A phenylalanine, set in a loop just past a cysteine-glycine-cysteine stretch, marked the site on our target, a cysteine-rich VLP domain-containing protein from Bacillales.

The target sequence was: MSSKSQCKGCRDEYRVTDEQIDRILAAPMFQTDISVPNDVYERRLAECSGCPKFQYGTTCSICGCFVRIAAKYKDRACPKPGDSRWAKYA

The binder, a nanobody, began as: QVQLVESGGGPVEAGGSLRLSCAASGRDFEYYAIAWFRQAPGKEREFLSVLIWLIDLTSIADSVKGRFTMSRDPAKITVYLQMNGLKPEDTAVYYCAAAPSPINSYYVPESDVDDWGQGTQVTVSS

In silico complex, binder last:
């Protein structure tokens, strides 16, 4: 089997809709101090939208994570080895 | 905080089946991912499956895909791990885990887990 089909974030069974991501982002925890300010969030999203690892309009192929959710967290950084596009928020 | 209580473990013969249950409770549990892990003697804890409660989406680790399935009963606030075709190498303590607000649909790293159950022993004899 091709290694391309083994990208954990790339399989059909792992894909979600923007509406499903919206529901997750409605969680009360995202209205707390775990979330970056909106301007930081938008800048992180802009970095990911131009990244070749960004797949399906939702997913970073490095971690298999939903970019719209991962970019909310203060304590997360872009996982791209040697070329992180955004650091943890101080 | 989510409280998790596993049950359903025990001895089983190779080729047999067993269903584990994890009853969840606590504030805001619906925003959690509920996952199954296992730890065999002398081994590190292994991720098996995850259910994202809010969107009812399940994923199974490749190592057990085709043999294990995960499901929920929303009325009982319970997740299940159905284990079929059991092998001696499935012998382990099985843990239910809760991670807040999942960032993906396929995997929960241990570092993201807020709450663990006490575990239930599964022993598969040959």

Every structure here was modelled, and every verdict on binding was a prediction from those models, never a measurement. Numbering ran sequentially along each chain, with no antibody scheme. Mutations were always in the binder, and the residues they touched were the target's.

Round one was P100R/P102F/I103Y, in CDR3. P100 had grazed M29 and Y73, and P102 had grazed I24 and I69. I103 lay against C65, Y73 and R76, with a backbone hydrogen bond to F66. The mutations left a stronger predicted binder, which became the running best. R100 settled on M29, while F102 met I24 and bonded to Y73 through its backbone. Y103 kept the old contacts, adding A70 and a hydrogen bond to R76. Fuller packing and new polar contacts probably shared the credit.

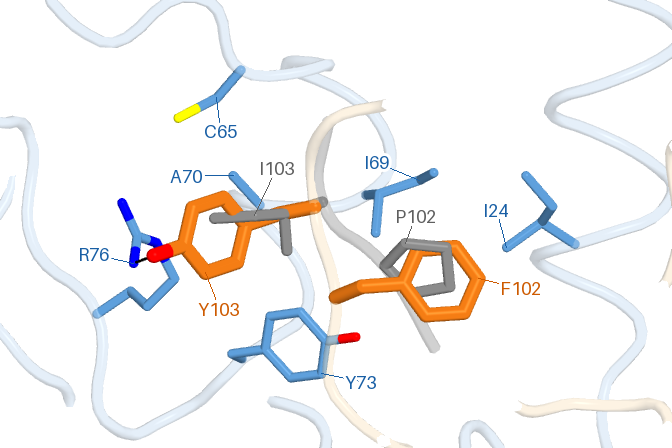
I103Y and P102F near the target's I24, C65, Y73 and R76, with old side chains gray, new ones orange and target residues blue. Throughout, dashed lines are the polar contacts of just the one model drawn; the description keeps to bonds found in a majority of the models.

Round two was I34M/L57A/S101Q/D112E. The binder's I34 and D112 had no lasting contacts, L57 brushed E13 and V16, and S101 rested on Y73. Predicted binding rose, and all four were carried forward. Q101 reached the target's I34 as well as Y73, E112 skimmed R76, and M34 and A57 stayed clear. The binder's I55 also picked up V16 and I24, so the gain may have come from added packing.

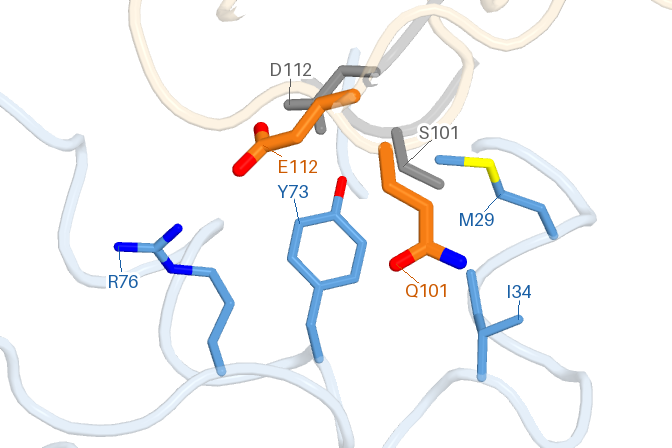
S101Q and D112E with the target's M29, I34, Y73 and R76.

Round three was I52L/I55Q/Y103H/S105L. In CDR2, I52 grazed I24, and I55 covered V16, Q20 and I24. Y103 held its place by R76, and S105 touched F66 and hydrogen-bonded to the Y14 backbone. Against the running best, this variant lost heavily on predicted affinity. L52 made no contact, Q55 kept only I24, H103 lost Y73 and the R76 bond, and L105 traded its hydrogen bond for V16 packing. Any of these could have contributed.

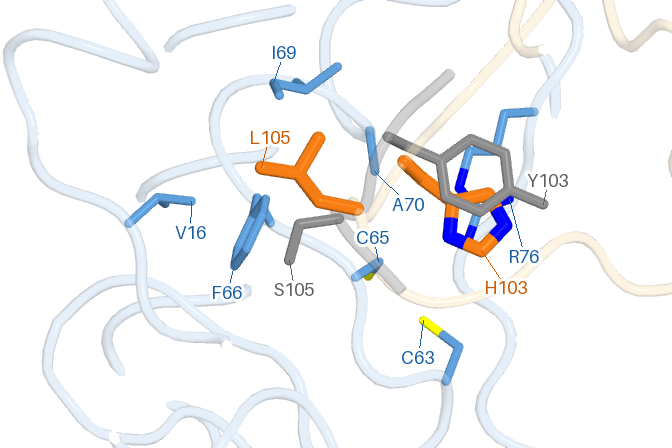
Y103H and S105L with the target's V16, C65, F66 and R76.

Round four was Q101S alone, replacing the glutamine that lay on the target's I34 and Y73. With serine restored, binding was expected to go down. S101 touched only Y73, suggesting that glutamine's longer reach had been part of the gain in round two.

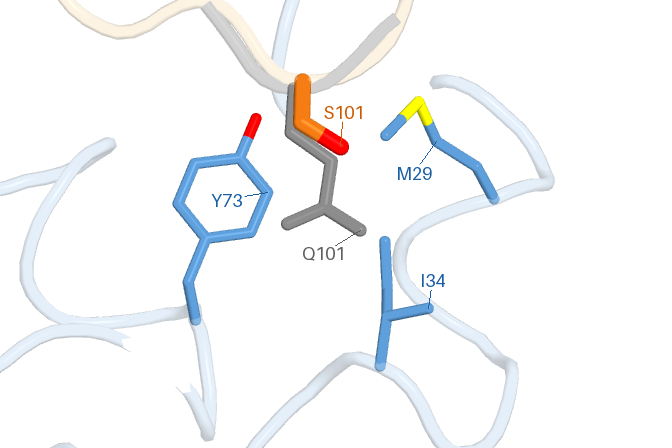
Q101S with the target's M29, I34 and Y73.

Round five was Y31R/I52L/Y103F/Y106N. Y31, in CDR1, sat on A27 and P28, I52 brushed I24, and Y103 bonded to R76. Y106 spread across K8, G9, Y14 and G64, and hydrogen-bonded to the C63 backbone. Computed affinity ended far below the running best. The binder shifted: R31 moved to M29, L52 touched nothing, F103 kept only C65, and N106 merely skimmed G9 and Y14. Replacing three tyrosines had probably removed too many anchors.

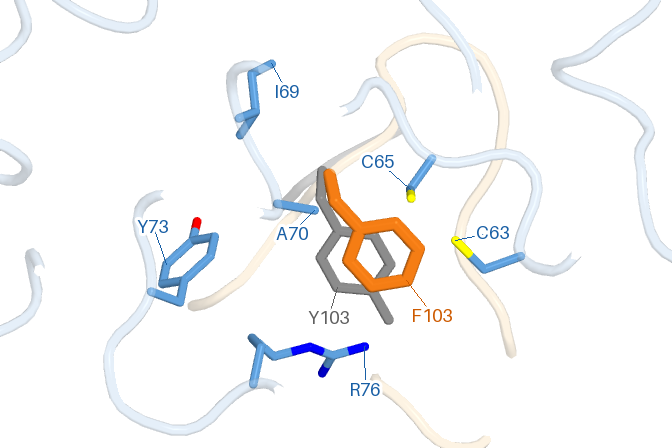
Y103F with the target's C65, A70, Y73 and R76.

Round six was I52F/L54G/Y106A. I52 and L54 lay lightly on I24, L54 also on R23, and Y106 covered the patch around G9 and G64. The mutations sharply weakened predicted binding. No reliable pose emerged, so there were no contacts to read. Losing the tyrosine's ring and hydroxyl was one plausible cause.

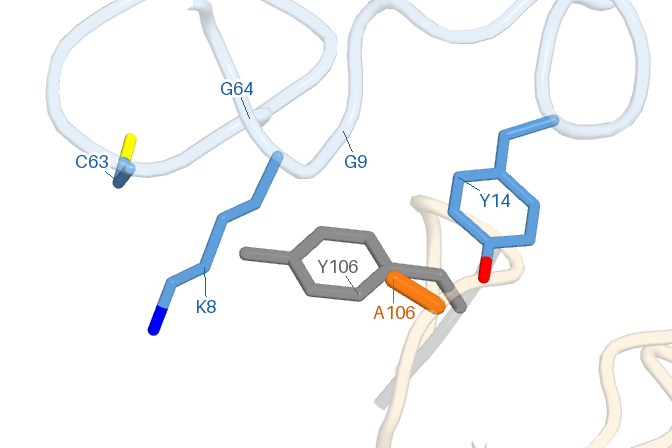
Y106A laid onto the earlier design's pose, with the target's K8, G9, Y14, C63 and G64.

Round seven was I52Q/N104Q/Y106L. I52 brushed I24, N104 skimmed G64, C65 and F66, and Y106 bonded to C63. These left a much weaker predicted binder. The pose moved, Q104 met C65, and neither Q52 nor L106 held the target. Leucine has no flat ring to lay over glycines and no hydroxyl to offer a backbone, which may have mattered.

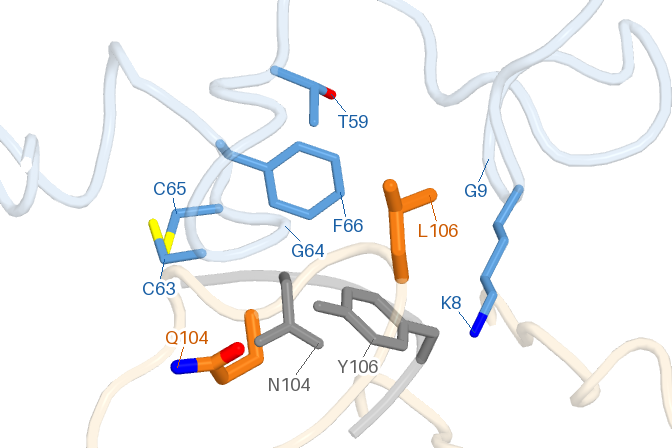
Y106L and N104Q with the target's K8, G9, C63, G64 and C65.

Round eight was I55L/R100Q/F102V/S105H. I55 touched V16, Q20 and I24, R100 lay on M29, F102 met I24 and Y73, and S105 bonded to Y14. Modelled binding dropped. Q100 and V102 preserved their contacts, but L55 lost V16 and H105 packed on Y14 without the hydrogen bond. Those losses apparently outweighed new bonds from the binder's Q101 to D75 and R76.

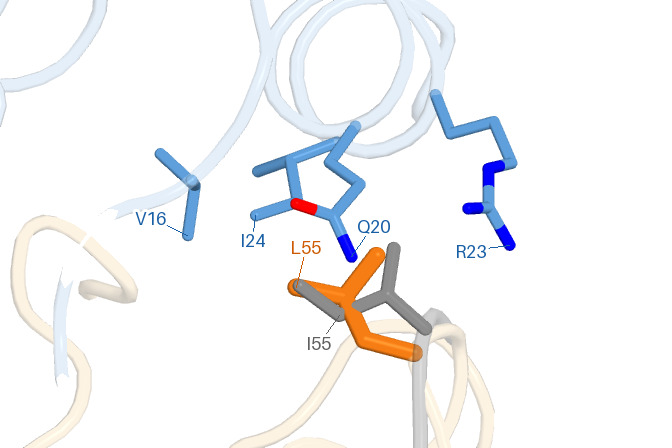
I55L with the target's V16, Q20, R23 and I24.

Round nine was S59N/Y103D/E112Q. S59, in CDR2, rested on Y14, Y103 bonded to R76, and E112 grazed that same arginine. The variant roughly tied on predicted affinity, and the running best stayed. N59 and Q112 behaved like their predecessors. D103 gave up Y73 but kept the F66 backbone bond, gained I69 and formed a salt bridge with R76. Charge pairing seemingly compensated for the missing ring.

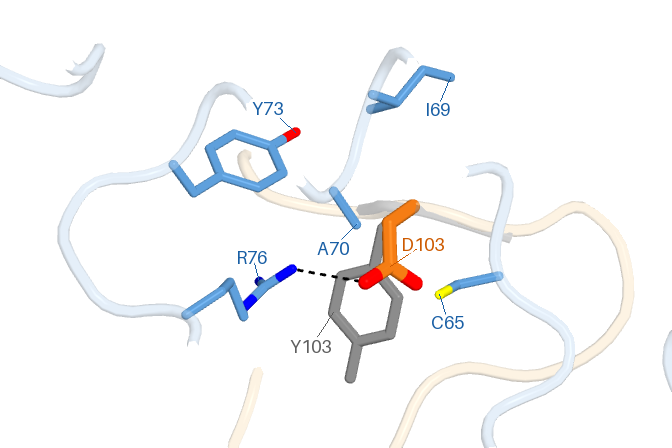
Y103D with the target's C65, I69, A70, Y73 and R76.

Round ten was S59G alone, at the serine resting on Y14. With this mutation, binding was expected to go up, and it joined the running best. G59 hardly touched Y14, but the binder's neighbouring I60 gained a backbone hydrogen bond to it, and I55 reached R23. Removing the side chain probably let the backbone settle more favorably against the tyrosine.

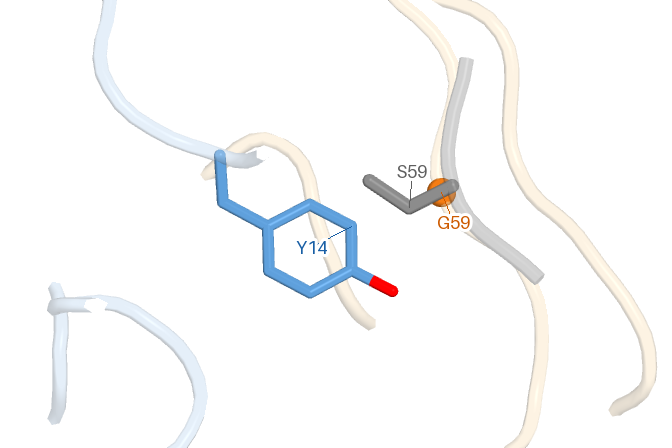
S59G beside the target's Y14.

Round eleven was Y31D/I55L/Y103F. Y31 sat on A27 and P28, I55 spanned V16, Q20, R23 and I24, and Y103 bonded to R76. Predicted affinity was greatly diminished. D31 moved to M29, and L55 lost V16 and R23. F103 kept the packing and the F66 bond but, lacking a hydroxyl, lost the bond to R76. Each mutation gave something up, so none could be singled out.

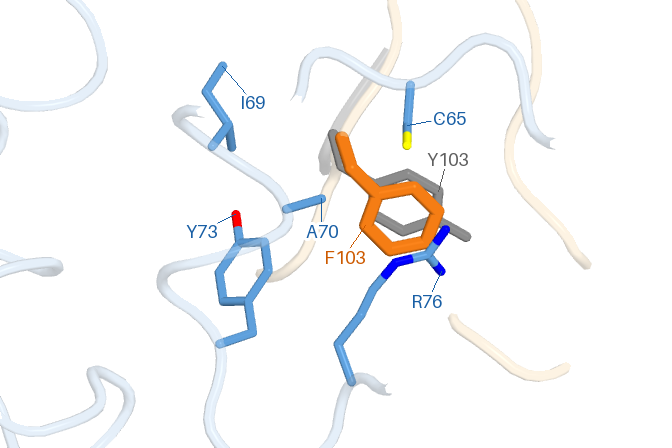
Y103F with the target's C65, A70, Y73 and R76.

Round twelve was G59L/N104Y/S105A. G59 grazed Y14, N104 skimmed G64 through F66, and S105 bonded to the Y14 backbone. The mutations greatly weakened computed binding. L59 packed on Y14, Y104 met C65 and bonded to R76, and A105 exchanged the Y14 bond for a backbone bond with G64. Meanwhile the binder's Y106 lost C63 and G64, suggesting that the new contacts had displaced more useful ones.

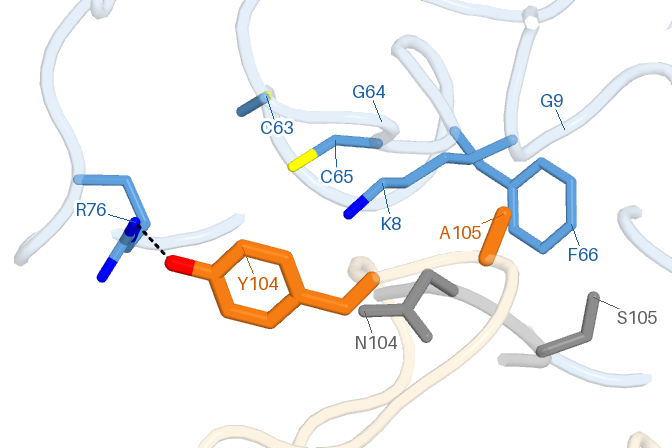
S105A and N104Y with the target's C63, G64, C65, F66 and R76.

Round thirteen was I55L/R100K/N104M/S105N. I55 spanned V16 to I24, R100 lay on M29, N104 skimmed the F66 loop, and S105 bonded to Y14. They left a far weaker predicted binder. M104 met C65 and N105 kept the hydrogen bond, but L55 again lost V16 and R23, K100 only grazed M29 and Y73, and the binder's I60 lost its bond to Y14. Hydrogen bonding at 105 was evidently not enough.

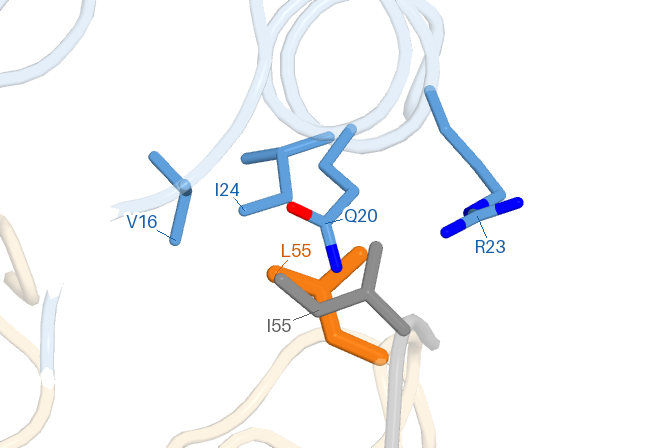
I55L with the target's V16, Q20, R23 and I24.

Round fourteen was G59N/R100H/S105I. G59 and S105 both lay by Y14, and R100 rested on M29. Predicted binding dropped steeply. N59 and I105 both packed on Y14, I105 also on V16, and H100 hardly reached M29. The hydrogen bonds to Y14 from binder positions 60 and 105 disappeared, so added bulk may have crowded that tyrosine.

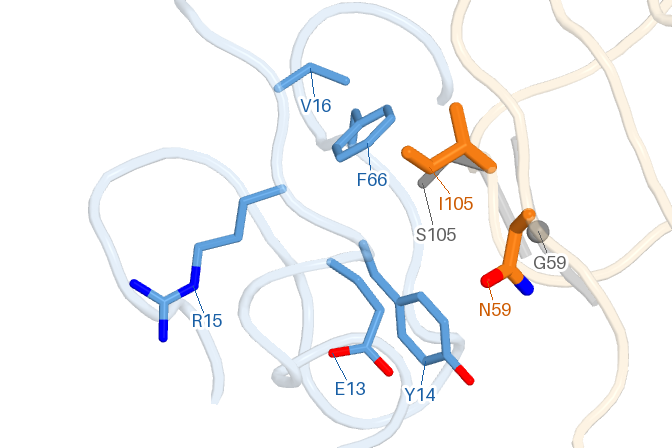
S105I and G59N with the target's E13, Y14, V16 and F66.

Round fifteen was I55V alone, at the isoleucine covering V16, Q20, R23 and I24. Against the running best, it lost on modelled affinity. Valine, one carbon shorter, kept everything except V16. Leucine had missed V16 too, suggesting that both the length and the branching of isoleucine suited this spot.

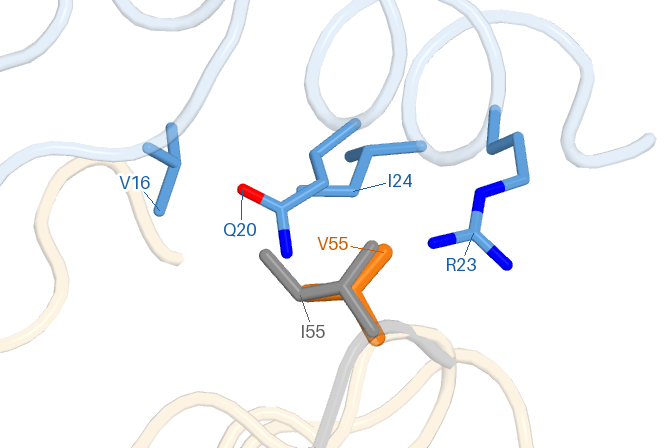
I55V with the target's V16, Q20, R23 and I24.

Round sixteen was I55H/Q101W/F102I. I55 spanned the same patch, Q101 now touched just Y73, and F102 met I24 and Y73. With these applied, binding was expected to go far down. H55 kept V16 but lost R23, W101 added the target's I34, and I102 preserved its contacts. Such modest changes did not explain so large a fall.

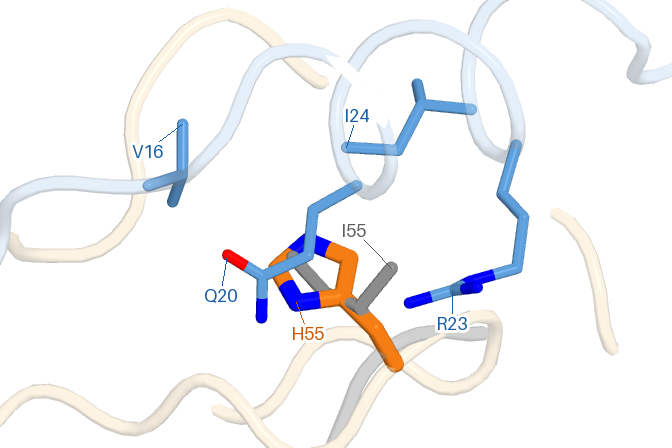
I55H with the target's V16, Q20, R23 and I24.

Round seventeen was Y31L/I55N/Y103A. Y31 lay on A27 and P28, I55 on V16 through I24, and Y103 among C65, A70, Y73 and R76. Predicted affinity fell far short of the running best, and the complex could not be modelled with confidence. Altering three separate footholds together was probably too much.

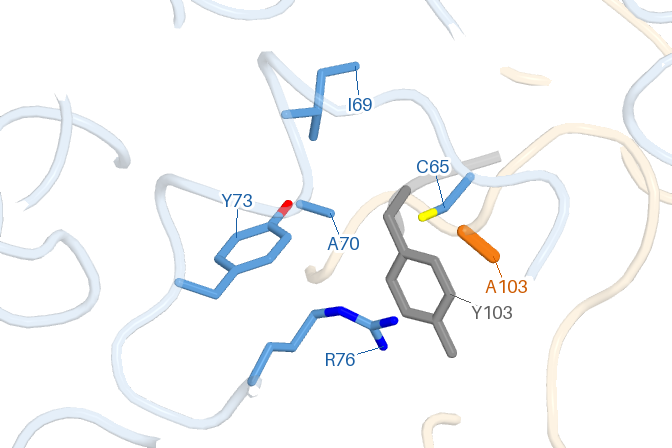
Y103A laid onto the earlier design's pose, with the target's C65, A70, Y73 and R76.

The overall best was therefore the design from round ten, carrying I34M/L57A/S59G/P100R/S101Q/P102F/I103Y/D112E. It had a confidently modelled interface and was predicted to bind far better than the start.

Its sequence was: QVQLVESGGGPVEAGGSLRLSCAASGRDFEYYAMAWFRQAPGKEREFLSVLIWLIDATGIADSVKGRFTMSRDPAKITVYLQMNGLKPEDTAVYYCAAARQFYNSYYVPESEVDDWGQGTQVTVSS

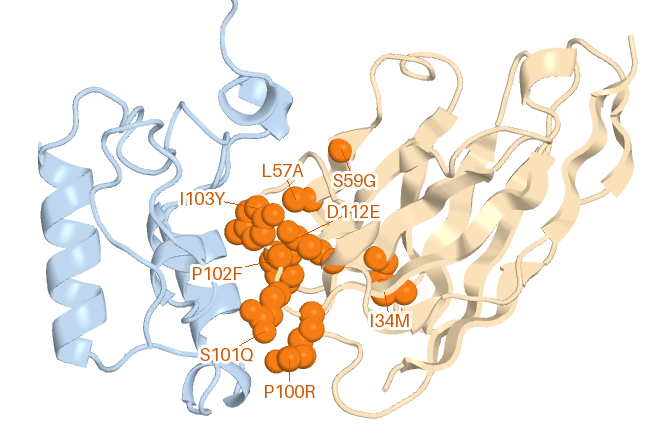
The final complex, target pale blue and binder pale orange, with side chains that differ from the start as orange spheres.

So what did this target want? The predictions favored a CDR3 whose residue 103 paired with the backbone of the target's F66 and offered R76 a polar partner: tyrosine, or possibly aspartate. They favored tyrosine at 106, covering the target's glycines and bonding to C63, and a small serine at 105, bonding to Y14. Arginine at 100 and phenylalanine at 102 supplied packing on M29 and I24, and tyrosine at 31 on A27 and P28. Framework residues D62 and K65, never varied, formed salt bridges with the target's R11 and E13.

The cleanest evidence came from single mutations, which favored isoleucine over valine at 55, glutamine over serine at 101, and glycine over serine at 59. More tentatively, since these changes came in groups, the predictions argued against bulk at 104 and 105, large side chains at 59, replacing the tyrosines at 31 and 106, and leaving the target's R76 without a polar partner at 103.